Client: The target is a bacterial BrnT family toxin: MEFEWDEGKRESNWQKHGVDFEDITPIFETDPVQWIDNRKNYGEERVNVLGEVEGDIFFVTYTKRNTKYRLISARRANSRERRKYYQSLLGRMETDEGQN

The starting minibinder is: HLTPAQKEAKRKRLARMLGTLARALKQHIKDVKAALDDRAAMKELLEIARAFARVYRKIMREATPEPVDIYRTARRKLKKVKKVIALLERELAQ

Predicted complex (target, then binder):
Amino acid sequence: MEFEWDEGKRESNWQKHGVDFEDITPIFETDPVQWIDNRKNYGEERVNVLGEVEGDIFFVTYTKRNTKYRLISARRANSRERRKYYQSLLGRMETDEGQN
Amino acid sequence: HLTPAQKEAKRKRLARMLGTLARALKQHIKDVKAALDDRAAMKELLEIARAFARVYRKIMREATPEPVDIYRTARRKLKKVKKVIALLERELAQ
Repeated sequence: MEFEWDEGKRESNWQKHGVDFEDITPIFETDPVQWIDNRKNYGEERVNVLGEVEGDIFFVTYTKRNTKYRLISARRANSRERRKYYQSLLGRMETDEGQN
Repeated sequence: HLTPAQKEAKRKRLARMLGTLARALKQHIKDVKAALDDRAAMKELLEIARAFARVYRKIMREATPEPVDIYRTARRKLKKVKKVIALLERELAQ
């Protein structure tokens, strides 16, 4: 996967949330929970992501440009979002087809 | 009738599941402690705790008769989860 971002957005995200975009890209390697933002956007679909990085759960928003994932925002998940993530994670583990 | 390669793949998959579950359970317990005055949150947290228990029991079944170290780890975690379930059930009964 290739990632990109606006450096101004990267800096404002760090100031606002204490999260650096460069540190968050591993969130895509562990089968995160993703869904399309249902709010209408300015011609590009935004995708919401809940996933784990280094033991913490993050909420990330991106849009896809050609072959690159453009990060828009990243912050730690709140308690309701963590519950959503764990429900999905545990549901997937419970139904995992790795049984023999 | 699992091949050695299949047995190693099973061990690796179950070990990864245990690692992920351990980190998730640690945070879940923090969330439970923080939600003891919020009945709607506690109901959701109880459902999640019960899901933890079901997954640990699944791991124990898949790790029977081997690998025994994974079985024992899952059993230990299941006991911890059962305590969380009992706490939440007690709080919601009040």

Consultant: All structures and binding changes here come from a model's predictions of each interface, not from measurements.

Client: Suppose the binder carries D to W at position 31. Does it become a poorer binder?

Consultant: Yes, a far poorer one in the prediction. Binder D31, on helix 1, forms a salt bridge with target R82. With tryptophan, no reliable pose emerges, probably because a bulky, neutral ring cannot replace that charge pairing.

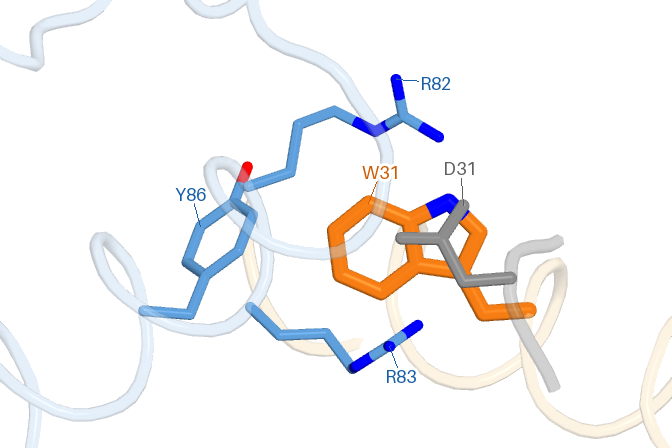
D to W at position 31, with the old side chain gray, the new one orange, and target R82, R83 and Y86 blue. In every panel, a dashed line is a polar contact in that particular model; only those that persist from model to model count as bonds in the text.

Client: Up, down, or flat: binding after L to K at position 2, R to I at 13, A to V at 41 and F to D at 52?

Consultant: Predicted sharply down, with no dependable pose. In the parent, L2 has no lasting target contact, R13 and A41 only graze the target, and F52 rests against target L90. Putting a charge against that leucine is a plausible cause, but no swap is isolated.

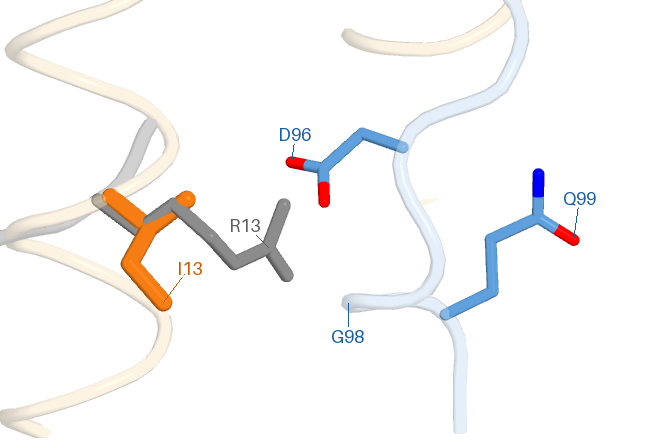
R to I at position 13, overlaid on the parent's pose near target D96, G98 and Q99.

Client: Could K to F at position 58 weaken the interaction?

Consultant: Yes, it is predicted to. On helix 2, the parent's K58 lies against target E94. Phenylalanine finds no steady partner and the binder sits differently, suggesting that this acidic stretch suits polar side chains better.

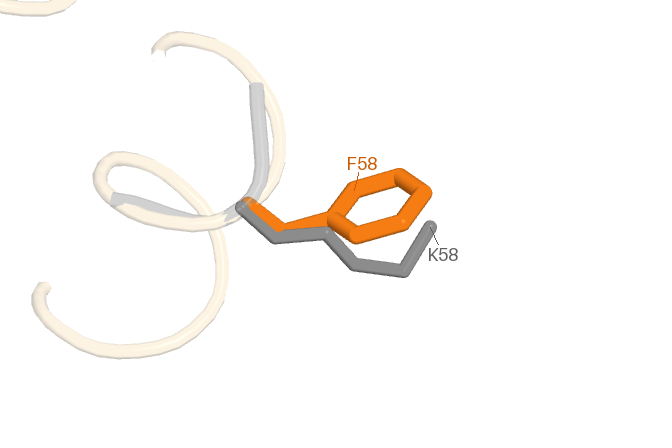
K to F at position 58, with the parent overlaid on the new pose.

Client: With V to W at position 55, would binding be poorer?

Consultant: Yes, much poorer, as modelled. Binder V55 nestles among target L90, M93 and E94. Tryptophan is presumably too large for that space, and the variant cannot be placed with confidence.

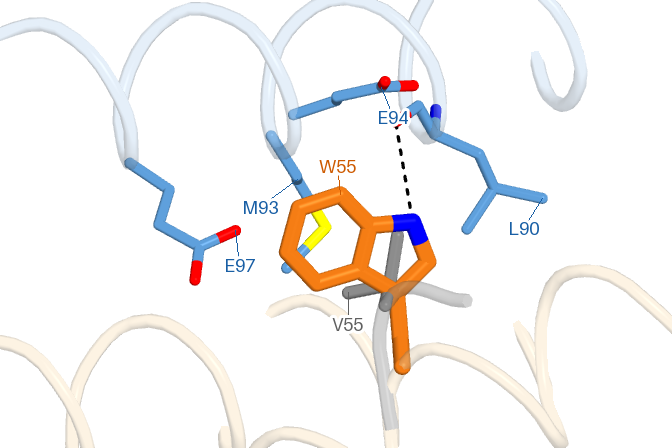
V to W at position 55, with target L90, M93, E94 and E97.

Client: Is binding up, down, or flat after A to L at position 51?

Consultant: Far down, by prediction. Binder A51 sits against target L90, while leucine leaves the pose uncertain. Both are hydrophobic, so size is the likely problem.

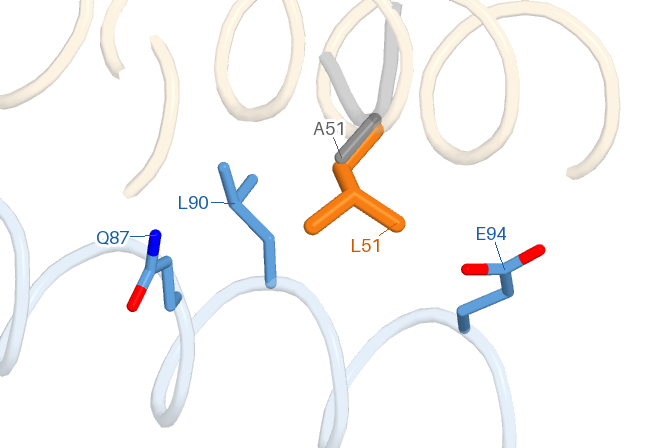
A to L at position 51, overlaid on the parent's pose beside target Q87, L90 and E94.

Client: Could K to N at position 58 weaken binding?

Consultant: Unlikely; it is expected to strengthen it, and this variant becomes the parent. Instead of touching target E94, the new side chain meets target E97 and hydrogen-bonds to it. That bond may outweigh the repulsion from binder E62, now also near E97.

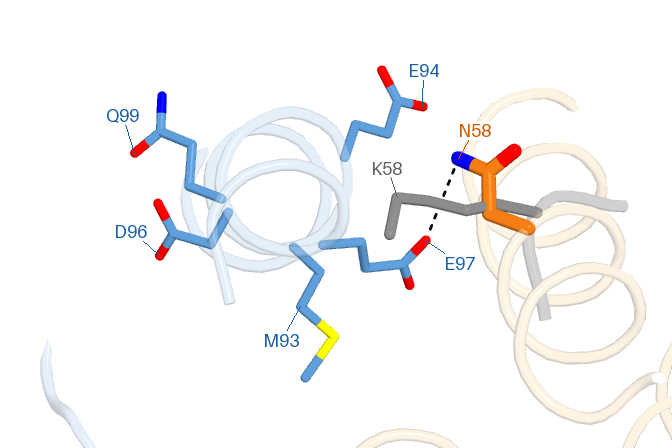
K to N at position 58, with target M93, E94, D96, E97 and Q99.

Client: Suppose L to P at position 45 is present. Is this a poorer binder?

Consultant: Yes, predicted binding falls steeply. Binder L45 leans on target R83; proline loses that contact and the pose shifts. Lacking a backbone amide hydrogen, proline may also distort helix 2.

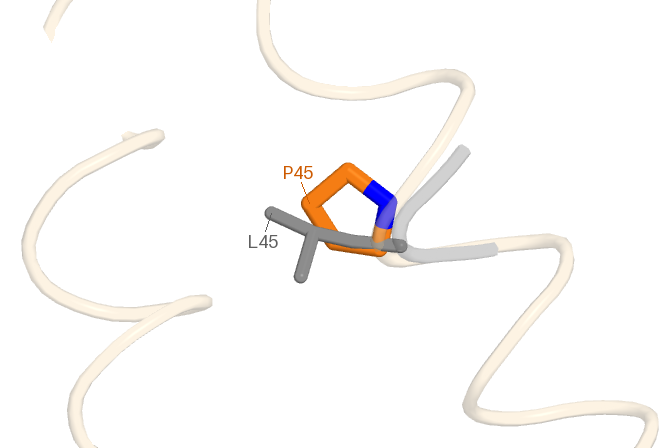
L to P at position 45, with the parent overlaid on the new pose.

Client: Up, down, or flat after I to T at position 59?

Consultant: Computed binding is far down, with no trustworthy pose. Binder I59 only brushes target E97, so the contacts don't explain the drop. Its hydrophobic bulk may support the binder's own fold.

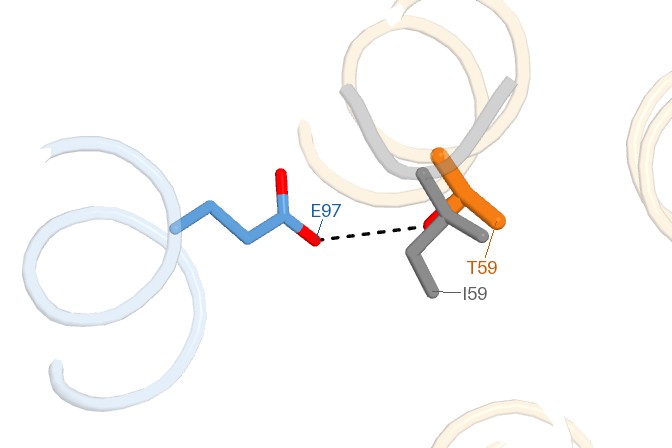
I to T at position 59, with target E97.

Client: Could L to V at position 21, A to M at 24, L to Q at 45 and N to G at 58 together weaken the interaction?

Consultant: Yes, severely, the model predicts. In the parent these residues meet target M93, Y86, R83 and E97, respectively; the variant has no convincing pose. With so much of the interface altered, no single swap can be blamed.

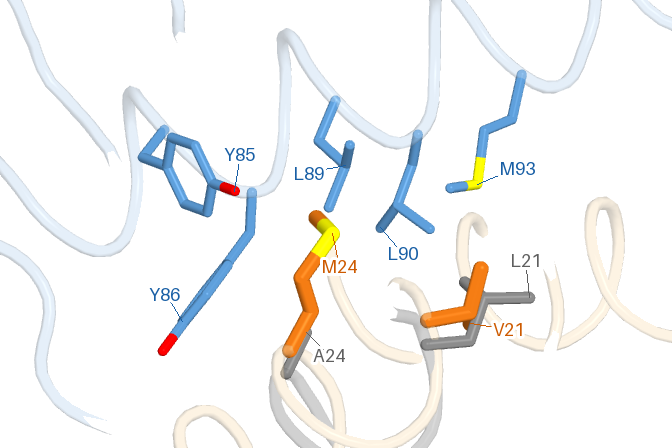
L to V at position 21 and A to M at 24, overlaid on the parent's pose with target Y85, Y86, L89, L90 and M93.

Client: Would H to F at position 28 make a poorer binder?

Consultant: No, a better one in the prediction, and it becomes the parent. On helix 1, histidine hardly reaches target Y86, whereas phenylalanine packs against it and adds a backbone hydrogen bond. The less polar ring probably suits the tyrosine. Binder R16 gains a salt bridge to target D31, and binder D31 and E44 gain hydrogen bonds to target Y86 and Q87, respectively, although binder Q27 leaves Y86.

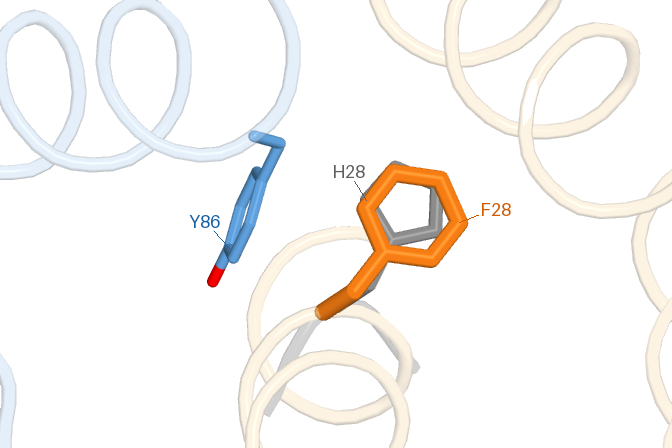
H to F at position 28, with target Y86.

Client: Up, down, or flat: binding after N to K at position 58?

Consultant: Predicted flat, so the parent keeps N58, which by now only skims target Q99. Lysine regains target E94, while binder R54 and D31 settle against target E94 and Y86, without a clear benefit.

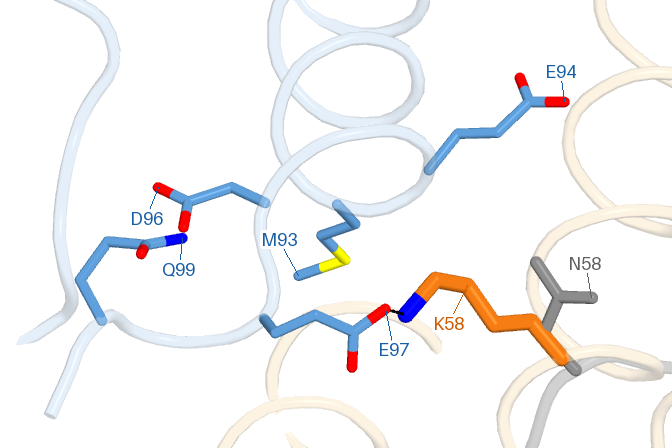
N to K at position 58, with target M93, E94, D96, E97 and Q99.

Client: Could M to I at position 60 weaken the interaction?

Consultant: Unlikely; it is expected to stay similar. Neither side chain at this helix 2 position keeps contact with the target, and the parent is unchanged.

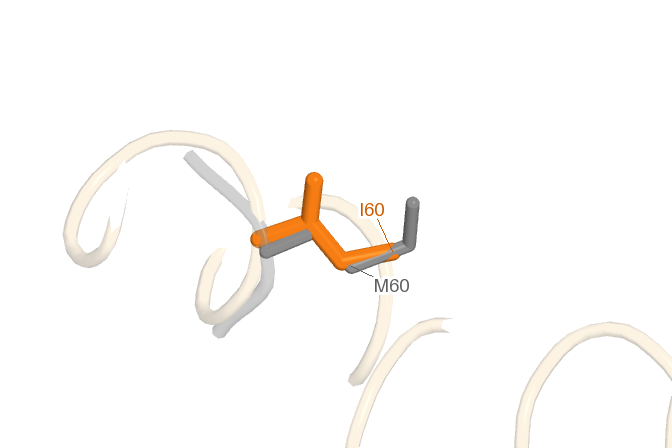
M to I at position 60 of the binder.

Client: Suppose it has E to N at position 44. Does binding suffer?

Consultant: Yes, modelled binding is weaker. Binder E44, on helix 2, lies against target R83, forming a salt bridge, and hydrogen-bonds to target Q87. Asparagine holds neither partner and the pose changes, so charge and reach both plausibly matter.

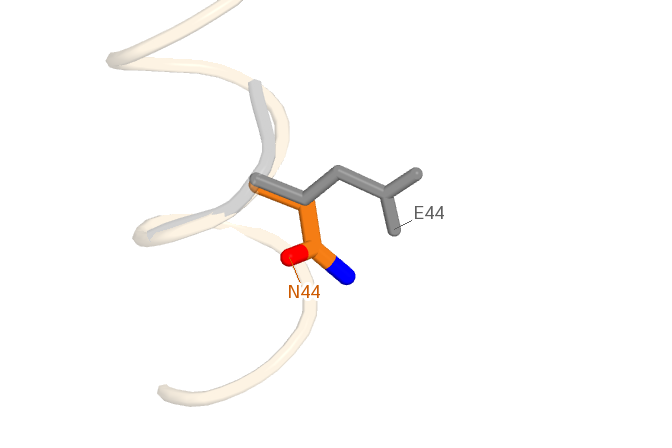
E to N at position 44, with the parent overlaid on the new pose.

Client: Does V to A at position 84 send binding up, down, or nowhere?

Consultant: Predicted binding is flat, and the parent stays. Neither residue at this helix 3 site engages the target. Binder T20 gains a hydrogen bond to target D31, and binder D31 packs against target Y86, to little effect.

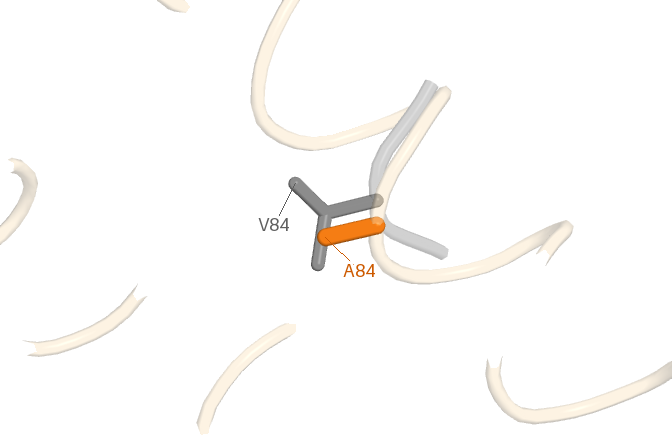
V to A at position 84 of the binder.

Client: Could Q to E at position 6 weaken binding?

Consultant: Unlikely; computed binding is about the same, and the swap is not kept. Neither residue, early in helix 1, has a steady target partner.

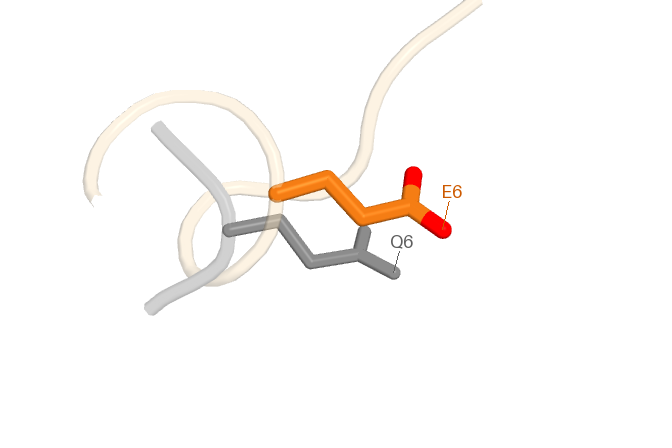
Q to E at position 6 of the binder.

Client: Suppose A to K at position 9, N to K at 58, M to I at 60 and T to E at 64 come together. Is the binder poorer?

Consultant: No, it is predicted to be better, and all four swaps are kept. Binder K58 lies against target E94 and hydrogen-bonds to the backbone of target D96; binder R54 also packs against E94. Positions 9, 60 and 64 have no lasting target contact before or after. The swaps at 58 and 60 are each neutral alone, so the credit goes to the combination.

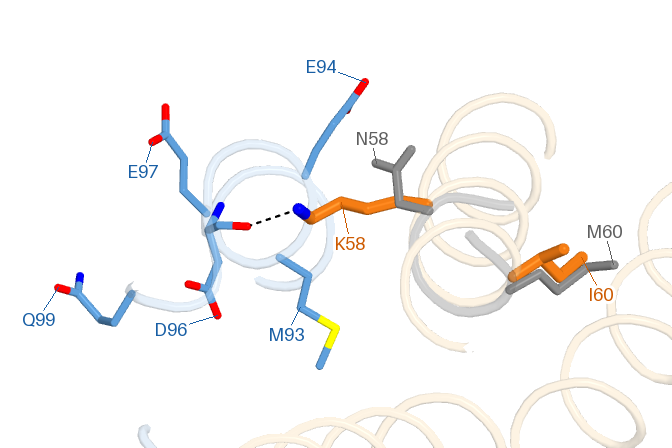
N to K at position 58 and M to I at 60, with target M93, E94, D96, E97 and Q99.

Client: Which design is best overall?

Consultant: That variant, with a confidently modelled interface and far better predicted binding than the start. It carries K9, F28, I60 and E64, with position 58 back to lysine: HLTPAQKEKKRKRLARMLGTLARALKQFIKDVKAALDDRAAMKELLEIARAFARVYRKIIREAEPEPVDIYRTARRKLKKVKKVIALLERELAQ

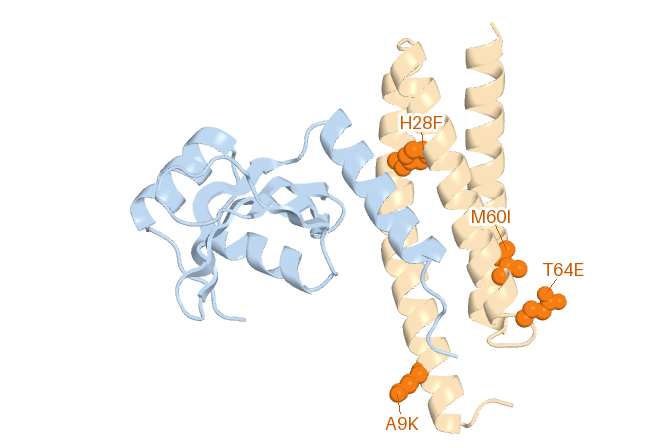
The final complex, with the target pale blue, the binder pale orange and side chains that differ from the start as orange spheres.

Client: What does this target want from a binder?

Consultant: The predictions favor a hydrophobic face on helices 1 and 2, covering the target's helical Y86, L89, L90 and M93. Binder M17, T20, L21, A24, I48, A51, F52 and V55 supply it, with phenylalanine preferred over histidine at 28.

Around that face, they favor complementary charges: acidic binder D31 and E44 for target R82 and R83, and basic binder R16, R23 and R54 for target D31, E52 and E94. Binder L45 also rests on R83, and position 58 suits lysine or asparagine, depending on the surrounding sequence.

They disfavor extra bulk at binder positions 51 and 55, losing the acids at 31 and 44, proline at 45, phenylalanine at 58 and threonine at 59.